Biochemist: The target is a bacterial stress-response A/B barrel domain-containing protein.

Target sequence: MIRHIVMVKLPQEIRAEAVEAIEAGMAPLPGKLSEIKYMDVGANISSSPKAHDLAIVLDFEDEAGLGVFAADPDHKEVVSYIRSRAESISIVDYVL

Starting nanobody sequence: EVQLVESGGGLVQAGGSLRLSCVASGITNGRYLMAWYRQPPGNERDWVATIIRSRTIYADSVKGRFTVSRDNAKNTLYLQMNSLEPEDTATYYCWDGSNAIWGQGTLVTVSS

The predicted pose of the binder on its target:
Amino acid sequence: MIRHIVMVKLPQEIRAEAVEAIEAGMAPLPGKLSEIKYMDVGANISSSPKAHDLAIVLDFEDEAGLGVFAADPDHKEVVSYIRSRAESISIVDYVL
Amino acid sequence: EVQLVESGGGLVQAGGSLRLSCVASGITNGRYLMAWYRQPPGNERDWVATIIRSRTIYADSVKGRFTVSRDNAKNTLYLQMNSLEPEDTATYYCWDGSNAIWGQGTLVTVSS
């Protein structure tokens, strides 16, 4: 089992709108991609200046499943949205 | 063992309403992300709605007609379906993102 974690930092002026859009883009994916074995999307509640605005957590059985997710056109649309707006994107993958 | 059981499906006339329930049993990790999906006869499974903690997100085809809510004390997720149309005919499934589990489904048939 592989856990894929993404943390996103967004400009303050678009934060609420962007969080909603990312949540909406991610929401349908588990029904389309059986490779997604776990999904959570969480908006930040901290006032810390070091906090990111959003975390996405996904589990896959293996690297092949992660690869299918990475190549999915609907997922790529969400990635494109994030990349065009984010100040920072941090990723970690680890074995469970 | 975590299980999801949907109920509340049935036959209803176009323009009618139904309320679906999804009851979770067993010990679960947080149940902060849950969703409704539906599978029309002979078609692929479609996303209907997702609840992430207190935020609800709807597919365009059901926006304004369907409402997701939950009762954490009863471990129950609800789907209120109003102004039903024949194209809403499907088996409706509950999904728990924290445990990657599906319910068995409940059939909704909307007659014209």

Structural biologist: Every structure and binding outcome here is a computed prediction, not a measurement.

Biochemist: Numbering each chain sequentially, tell me if the binder replacements Y32I, L33N, I52T and G97I compromise binding.

Structural biologist: Yes, predicted binding is severely compromised, and no reliable complex emerges. Originally, Y32 grazes target D40, L33 rests on target M39, I52 lies against target E23 and V41, and G97 forms a backbone hydrogen bond with M39. Making two hydrophobic contacts polar while crowding the glycine site could be responsible, but the effects are inseparable.

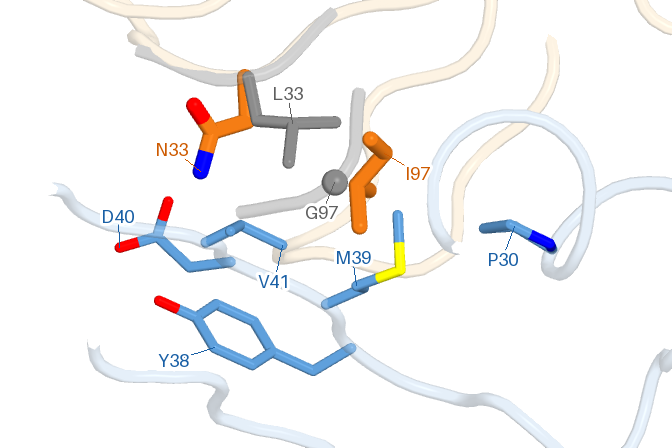
L33N and G97I overlaid on the earlier pose near M39, D40 and V41, with old side chains gray, new ones orange and target residues blue. Throughout, dashed lines are the polar contacts of just the one model drawn; the text follows the consensus of the predictions, so the two can differ.

Biochemist: How does I57W alter the way the binder recognises the target?

Structural biologist: Predicted recognition is about the same. I57 sits on the target helix at E23 and A24, and tryptophan also reaches A27. However, the binder shifts, gaining some contacts and losing others, which may cancel any benefit. The starting design stays.

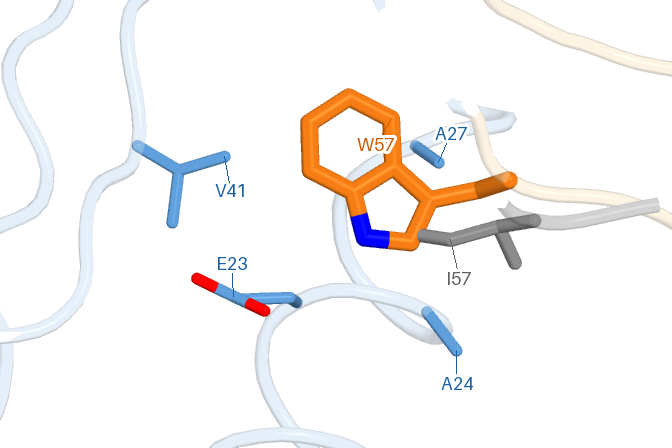
I57W beside target E23, A24, A27 and V41.

Biochemist: Does the variant with L33I, R53T, I57L and S98R bind more tightly than the running best?

Structural biologist: No, modelled binding is weaker. I33 extends from target M39 to D40 and V41, R98 settles against target Y38, and L57 keeps the helix contacts. But short, neutral T53 loses the arginine's salt bridge to D40 and hydrogen bond to the V41 backbone, plausibly outweighing the extra packing.

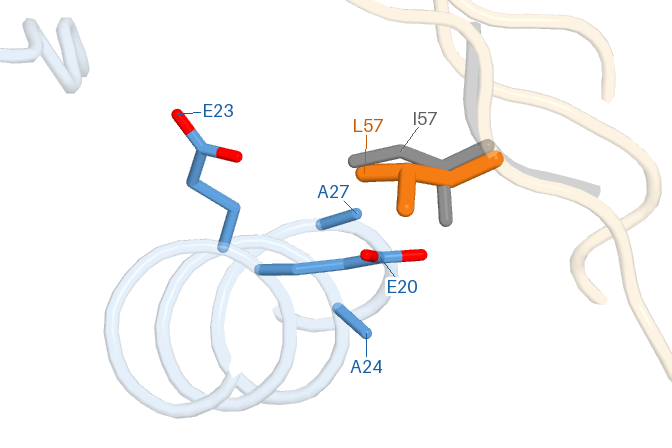
I57L beside target E20, E23, A24 and A27.

Biochemist: In what direction, if any, would L33Y with G97V move binding?

Structural biologist: Downward, in the prediction. Y33 keeps target M39, adds P30 and hydrogen-bonds to the A27 backbone. V97 touches P30 but gives up the backbone bond to M39, and the binder shifts. A branched side chain may fit poorly where two backbones approach closely.

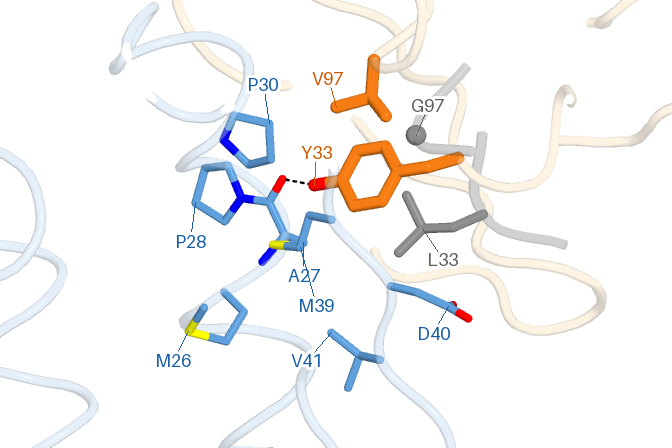
L33Y and G97V near target A27, P30 and M39.

Biochemist: Determine whether I57H retains, exceeds or falls short of the running best's binding.

Structural biologist: It is predicted to exceed it by far, and becomes the running best. Histidine keeps target E23 and A24, reaches A27 and hydrogen-bonds to E23. Tryptophan touches the same residues without benefit, so a smaller ring with a polar partner probably suits this setting.

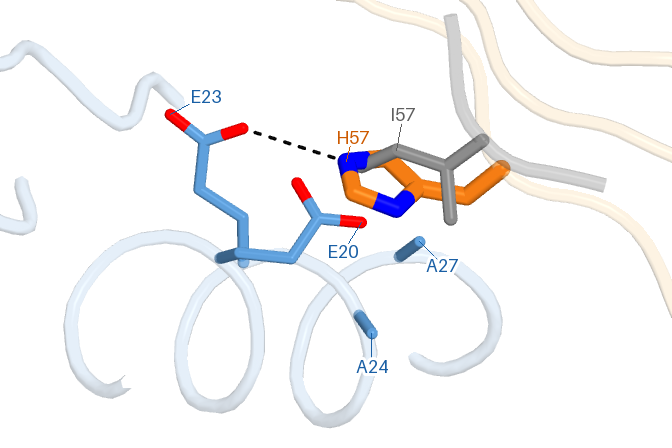
I57H beside target E20, E23, A24 and A27.

Biochemist: Tell me if I52K, R53E, S98N and A100G together compromise binding.

Structural biologist: Yes, predicted binding drops. K52 takes over the salt bridge to target D40, N98 meets target Y38, and G100 trades packing on target K37 for a backbone bond. E53, though, loses the arginine's contacts, and its negative charge may be unwelcome near D40.

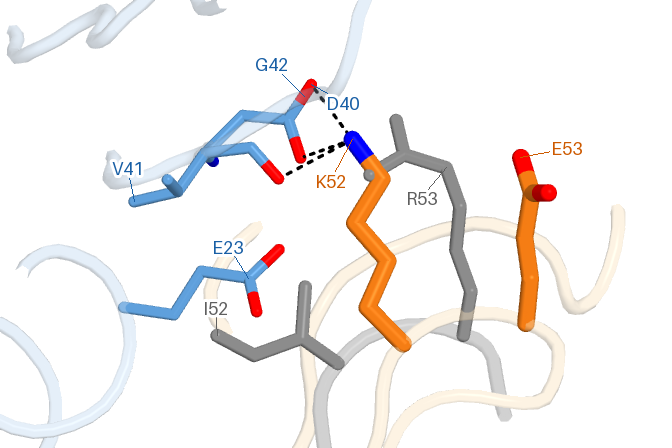
I52K and R53E near target E23, D40 and V41.

Biochemist: How do I52Y, R55F, G97S and S98G alter recognition?

Structural biologist: It worsens sharply in the prediction, leaving no trustworthy docking. Phenylalanine cannot reproduce the R55 salt bridge to target E23, and tyrosine may be too bulky where I52 meets target V41. Positions 97 and 98 only brush the target in the running best, but their replacements could contribute too.

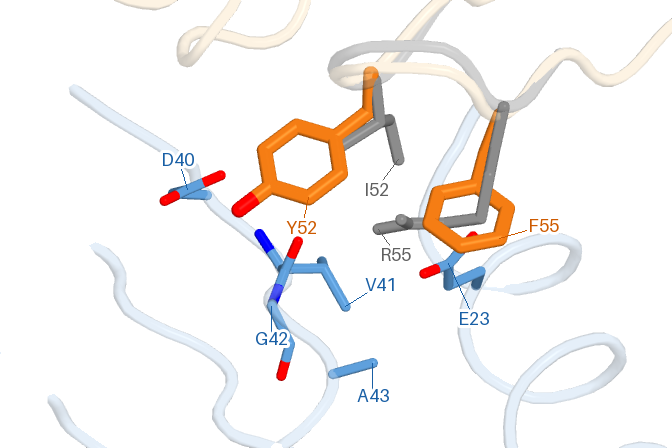
I52Y and R55F overlaid on the earlier pose near target E23, D40 and V41.

Biochemist: Does the L33Y and I52N variant bind more tightly than the running best?

Structural biologist: No, computed binding is far weaker. Y33 spreads from target M39 across D40 and V41, while N52 exchanges V41 packing for a hydrogen bond to target E23. Binder Y37 switches backbone partners, and T50 and R53 lose bonds to the target backbone. These changes don't readily explain so large a drop.

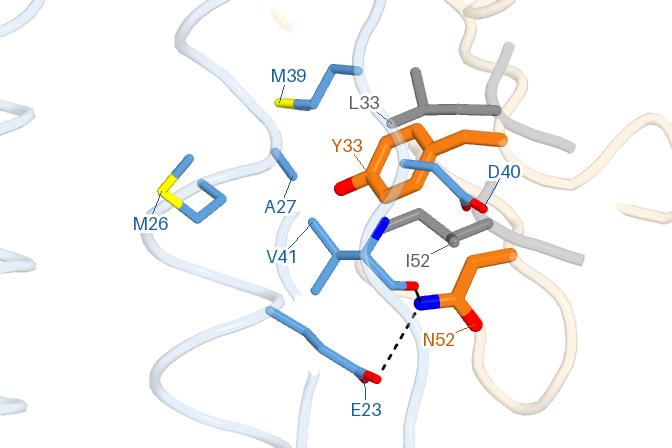
L33Y and I52N near target E23, M39, D40 and V41.

Biochemist: In what direction would L33Y, I52N, T56I and H57I move binding?

Structural biologist: Upward, in the prediction, and all four carry forward in the new running best. Y33 and N52 make the same contacts as in the previous variant. Position 56 has no lasting target contact before or after, and I57 touches only target E23, without histidine's hydrogen bond. Yet T56I and H57I are all that separate the two variants. Perhaps H57 and N52 compete for E23, making histidine's value depend on its neighbours.

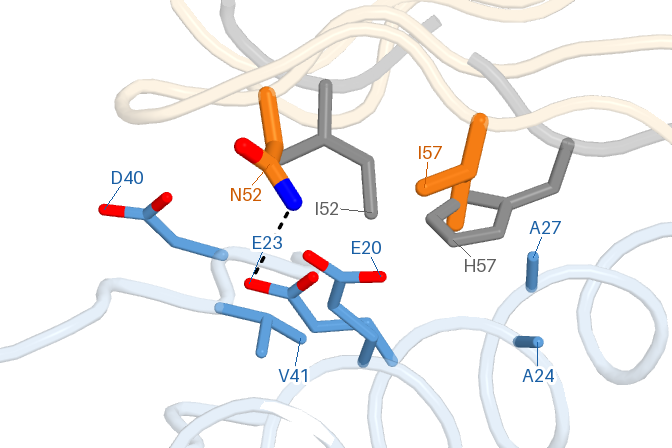
H57I and I52N near target E23, A24 and V41.

Biochemist: Determine whether N52Q with S54M retains, exceeds or falls short of the running best's binding.

Structural biologist: It is predicted to fall far short. The longer Q52 leaves target E23 to bond with D40 and the V41 backbone. M54 loses serine's hydrogen bond to the target A43 backbone, and the bond between binder G97 and target M39 disappears. The new bonds may come at the expense of overall fit.

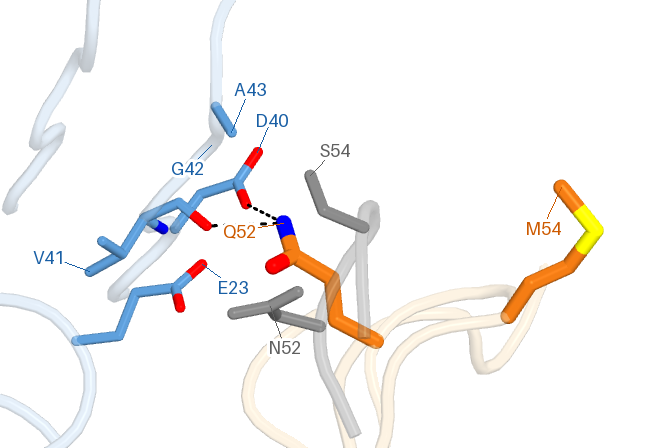
N52Q and S54M near target E23, D40, V41 and A43.

Biochemist: Tell me if S54V alone compromises binding.

Structural biologist: Yes, modelled binding weakens. Valine has no hydroxyl to bond with the target A43 backbone and merely grazes that residue, while binder R53 stops packing against target D40. A small polar side chain seems better suited here.

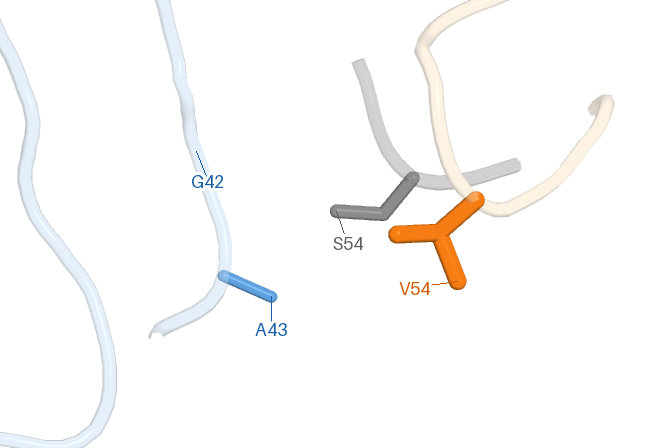
S54V beside target G42 and A43.

Biochemist: How does Y33G alter recognition?

Structural biologist: Predicted recognition is much worse. The tyrosine covers target M39, D40 and V41, whereas glycine holds none of them, and binder N52 loses its bond to target E23. The ring probably both covers this strand and supports neighbouring contacts.

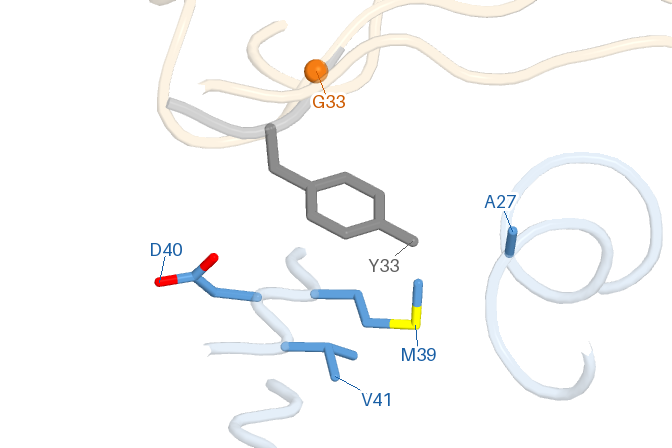
Y33G near target A27, M39, D40 and V41.

Biochemist: Does the Y33W and A100F variant bind more tightly than the running best?

Structural biologist: No, predicted binding is far weaker. W33 keeps target M39 and V41 but leaves D40 for E23 and A27, and F100 adds target I36 to its K37 contact. Meanwhile, binder S54 loses its bond to target A43, and R55 its salt bridge to target E20. Either larger ring could be unsettling the fit.

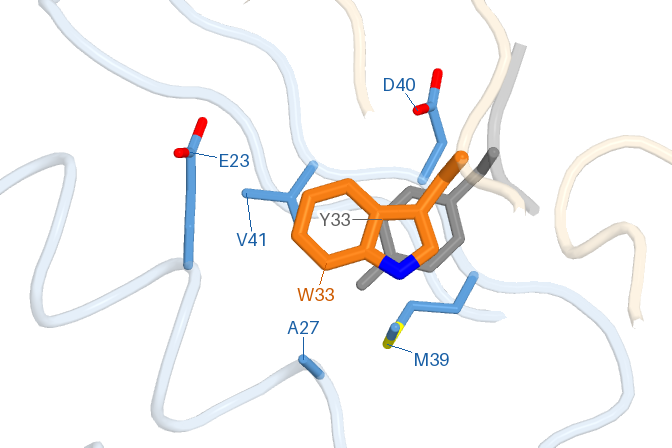
Y33W near target E23, A27, M39, D40 and V41.

Biochemist: In what direction would T50S, R53H, S54V and R55K move binding?

Structural biologist: Steeply downward, by prediction. Position 50 only skims target A27 either way. H53 loses the salt bridge to target D40, V54 loses the A43 bond, and K55 pairs only with target E23, where arginine also reaches E20. Thinning this polar network is a likely cause, and S54V is already unfavourable alone.

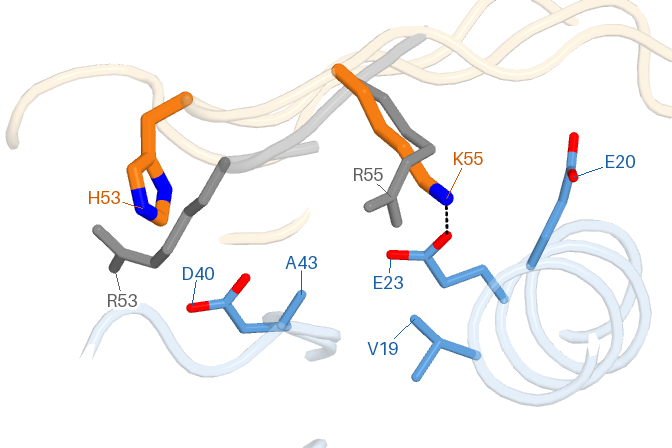
R55K and R53H near target E20, E23 and D40.

Biochemist: Determine whether G97A retains, exceeds or falls short of the running best's binding.

Structural biologist: It falls far short in the prediction. One added methyl group costs the backbone hydrogen bond to target M39, leaving only glancing contact with Y38 and M39. Binder R53, S54 and R55 also lose contacts. Glycine presumably allows a close approach or backbone shape that alanine cannot.

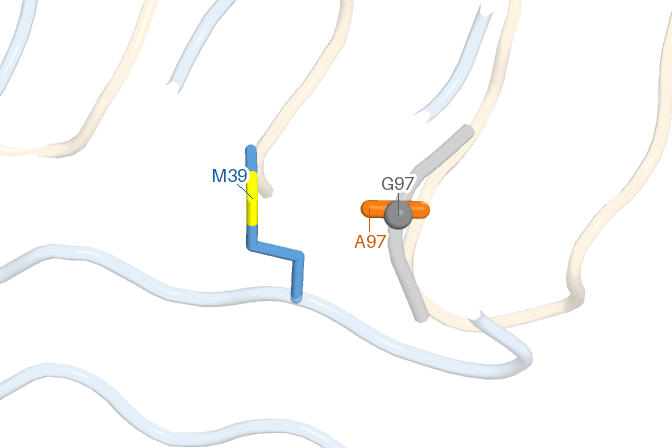
G97A beside target M39.

Biochemist: Tell me if Y33S with G97A compromises binding.

Structural biologist: Yes, computed binding is greatly reduced. Serine abandons the tyrosine's patch except for a faint touch on target D40, A97 again lacks the M39 bond, and binder R53 loses its D40 salt bridge. G97A is costly alone, so serine's share is uncertain.

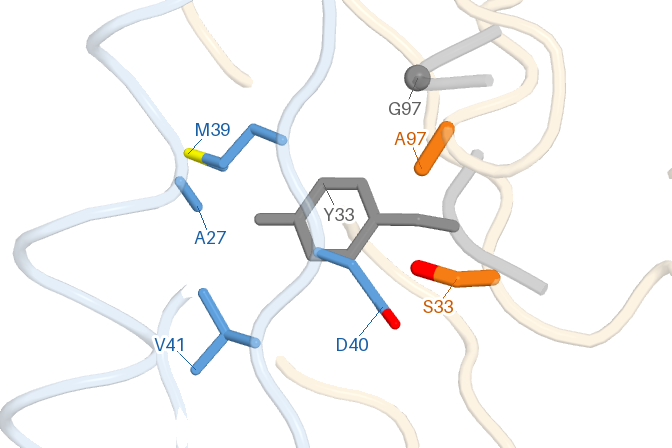
Y33S and G97A near target M39, D40 and V41.

Biochemist: How do N29V and Y32N alter recognition?

Structural biologist: Predicted recognition improves, and both join the running best. Neither position holds the target before or after. Elsewhere, binder R45 gains target G31, N52 switches from target E23 to the V41 backbone, and S54 loses its A43 bond. The contacts don't explain the gain; an indirect effect on loop shape is possible.

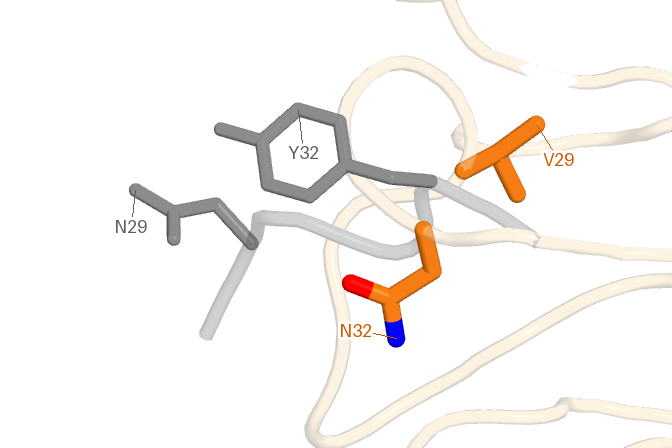
Y32N and N29V, with no target residue close enough to be drawn.

Biochemist: Does the Y33L and N99F variant bind more tightly than the running best?

Structural biologist: No, modelled binding is weaker. Leucine touches target M39, D40 and V41 just as tyrosine does, and position 99 stays at the fringe of target K37. With the same partners retained, the cause is unclear and could lie with either replacement.

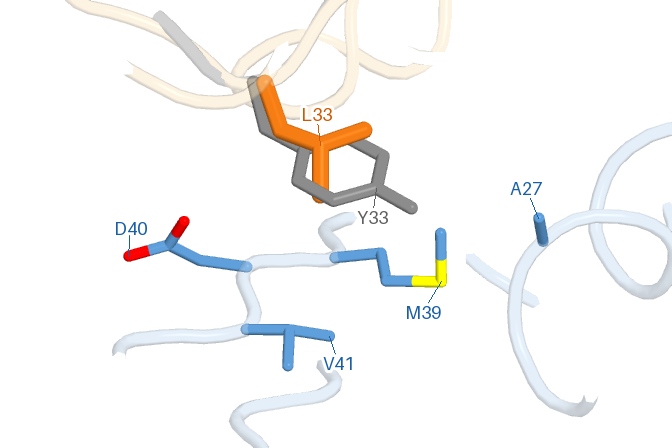
Y33L near target A27, M39, D40 and V41.

Biochemist: In what direction would N52G with I57W move binding?

Structural biologist: Far downward, in the prediction, with no dependable binding arrangement. Glycine removes the side chain that bonds to the target V41 backbone, while tryptophan adds bulk against target E23 and A24. I57W is tolerated in the starting design, but its neighbours now differ, so either could be responsible.

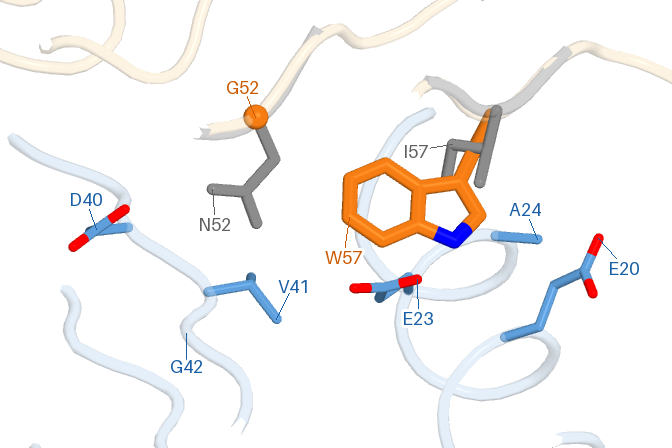
I57W and N52G overlaid on the earlier pose near target E23, A24 and V41.

Biochemist: Which design is best overall?

Structural biologist: The one carrying N29V, Y32N, L33Y, I52N and T56I, with position 57 back to isoleucine. Its interface is confidently modelled, and its predicted binding far exceeds that of the start.

Final sequence: EVQLVESGGGLVQAGGSLRLSCVASGITVGRNYMAWYRQPPGNERDWVATINRSRIIYADSVKGRFTVSRDNAKNTLYLQMNSLEPEDTATYYCWDGSNAIWGQGTLVTVSS

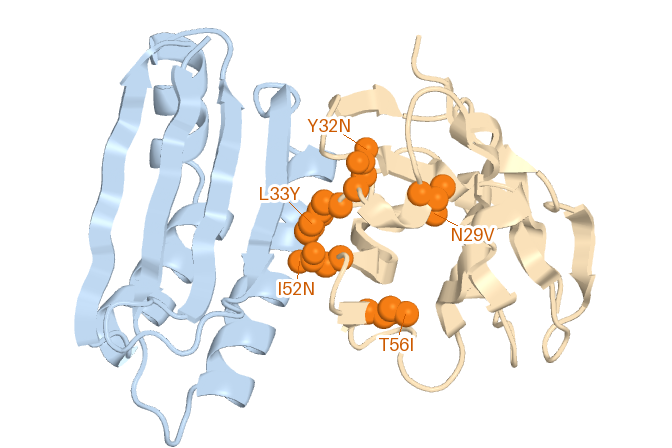
The final complex, with the target pale blue, the binder pale orange and side chains that differ from the start as orange spheres.

Biochemist: What does this target want from a binder?

Structural biologist: Along the target strand from M39 to V41, the predictions favour tyrosine at binder position 33 for coverage, glycine at 97 for backbone pairing, and arginine at 53 opposite D40. Near target E23, they favour arginine at 55. Positions 52 and 57 are best chosen together: isoleucine with histidine does well, and asparagine with isoleucine does better alongside Y33 and I56. Binder Y37, R45, W47, W95 and W102 cover the target from A24 to G31, though they are never varied.

The predictions argue against any side chain at 97, stripping the ring from 33 or making 54 hydrophobic. Variants lacking either arginine also fare poorly, though always with other replacements present. Extra bulk and new contacts bring no assured gain, and residues that never grip the target can still matter.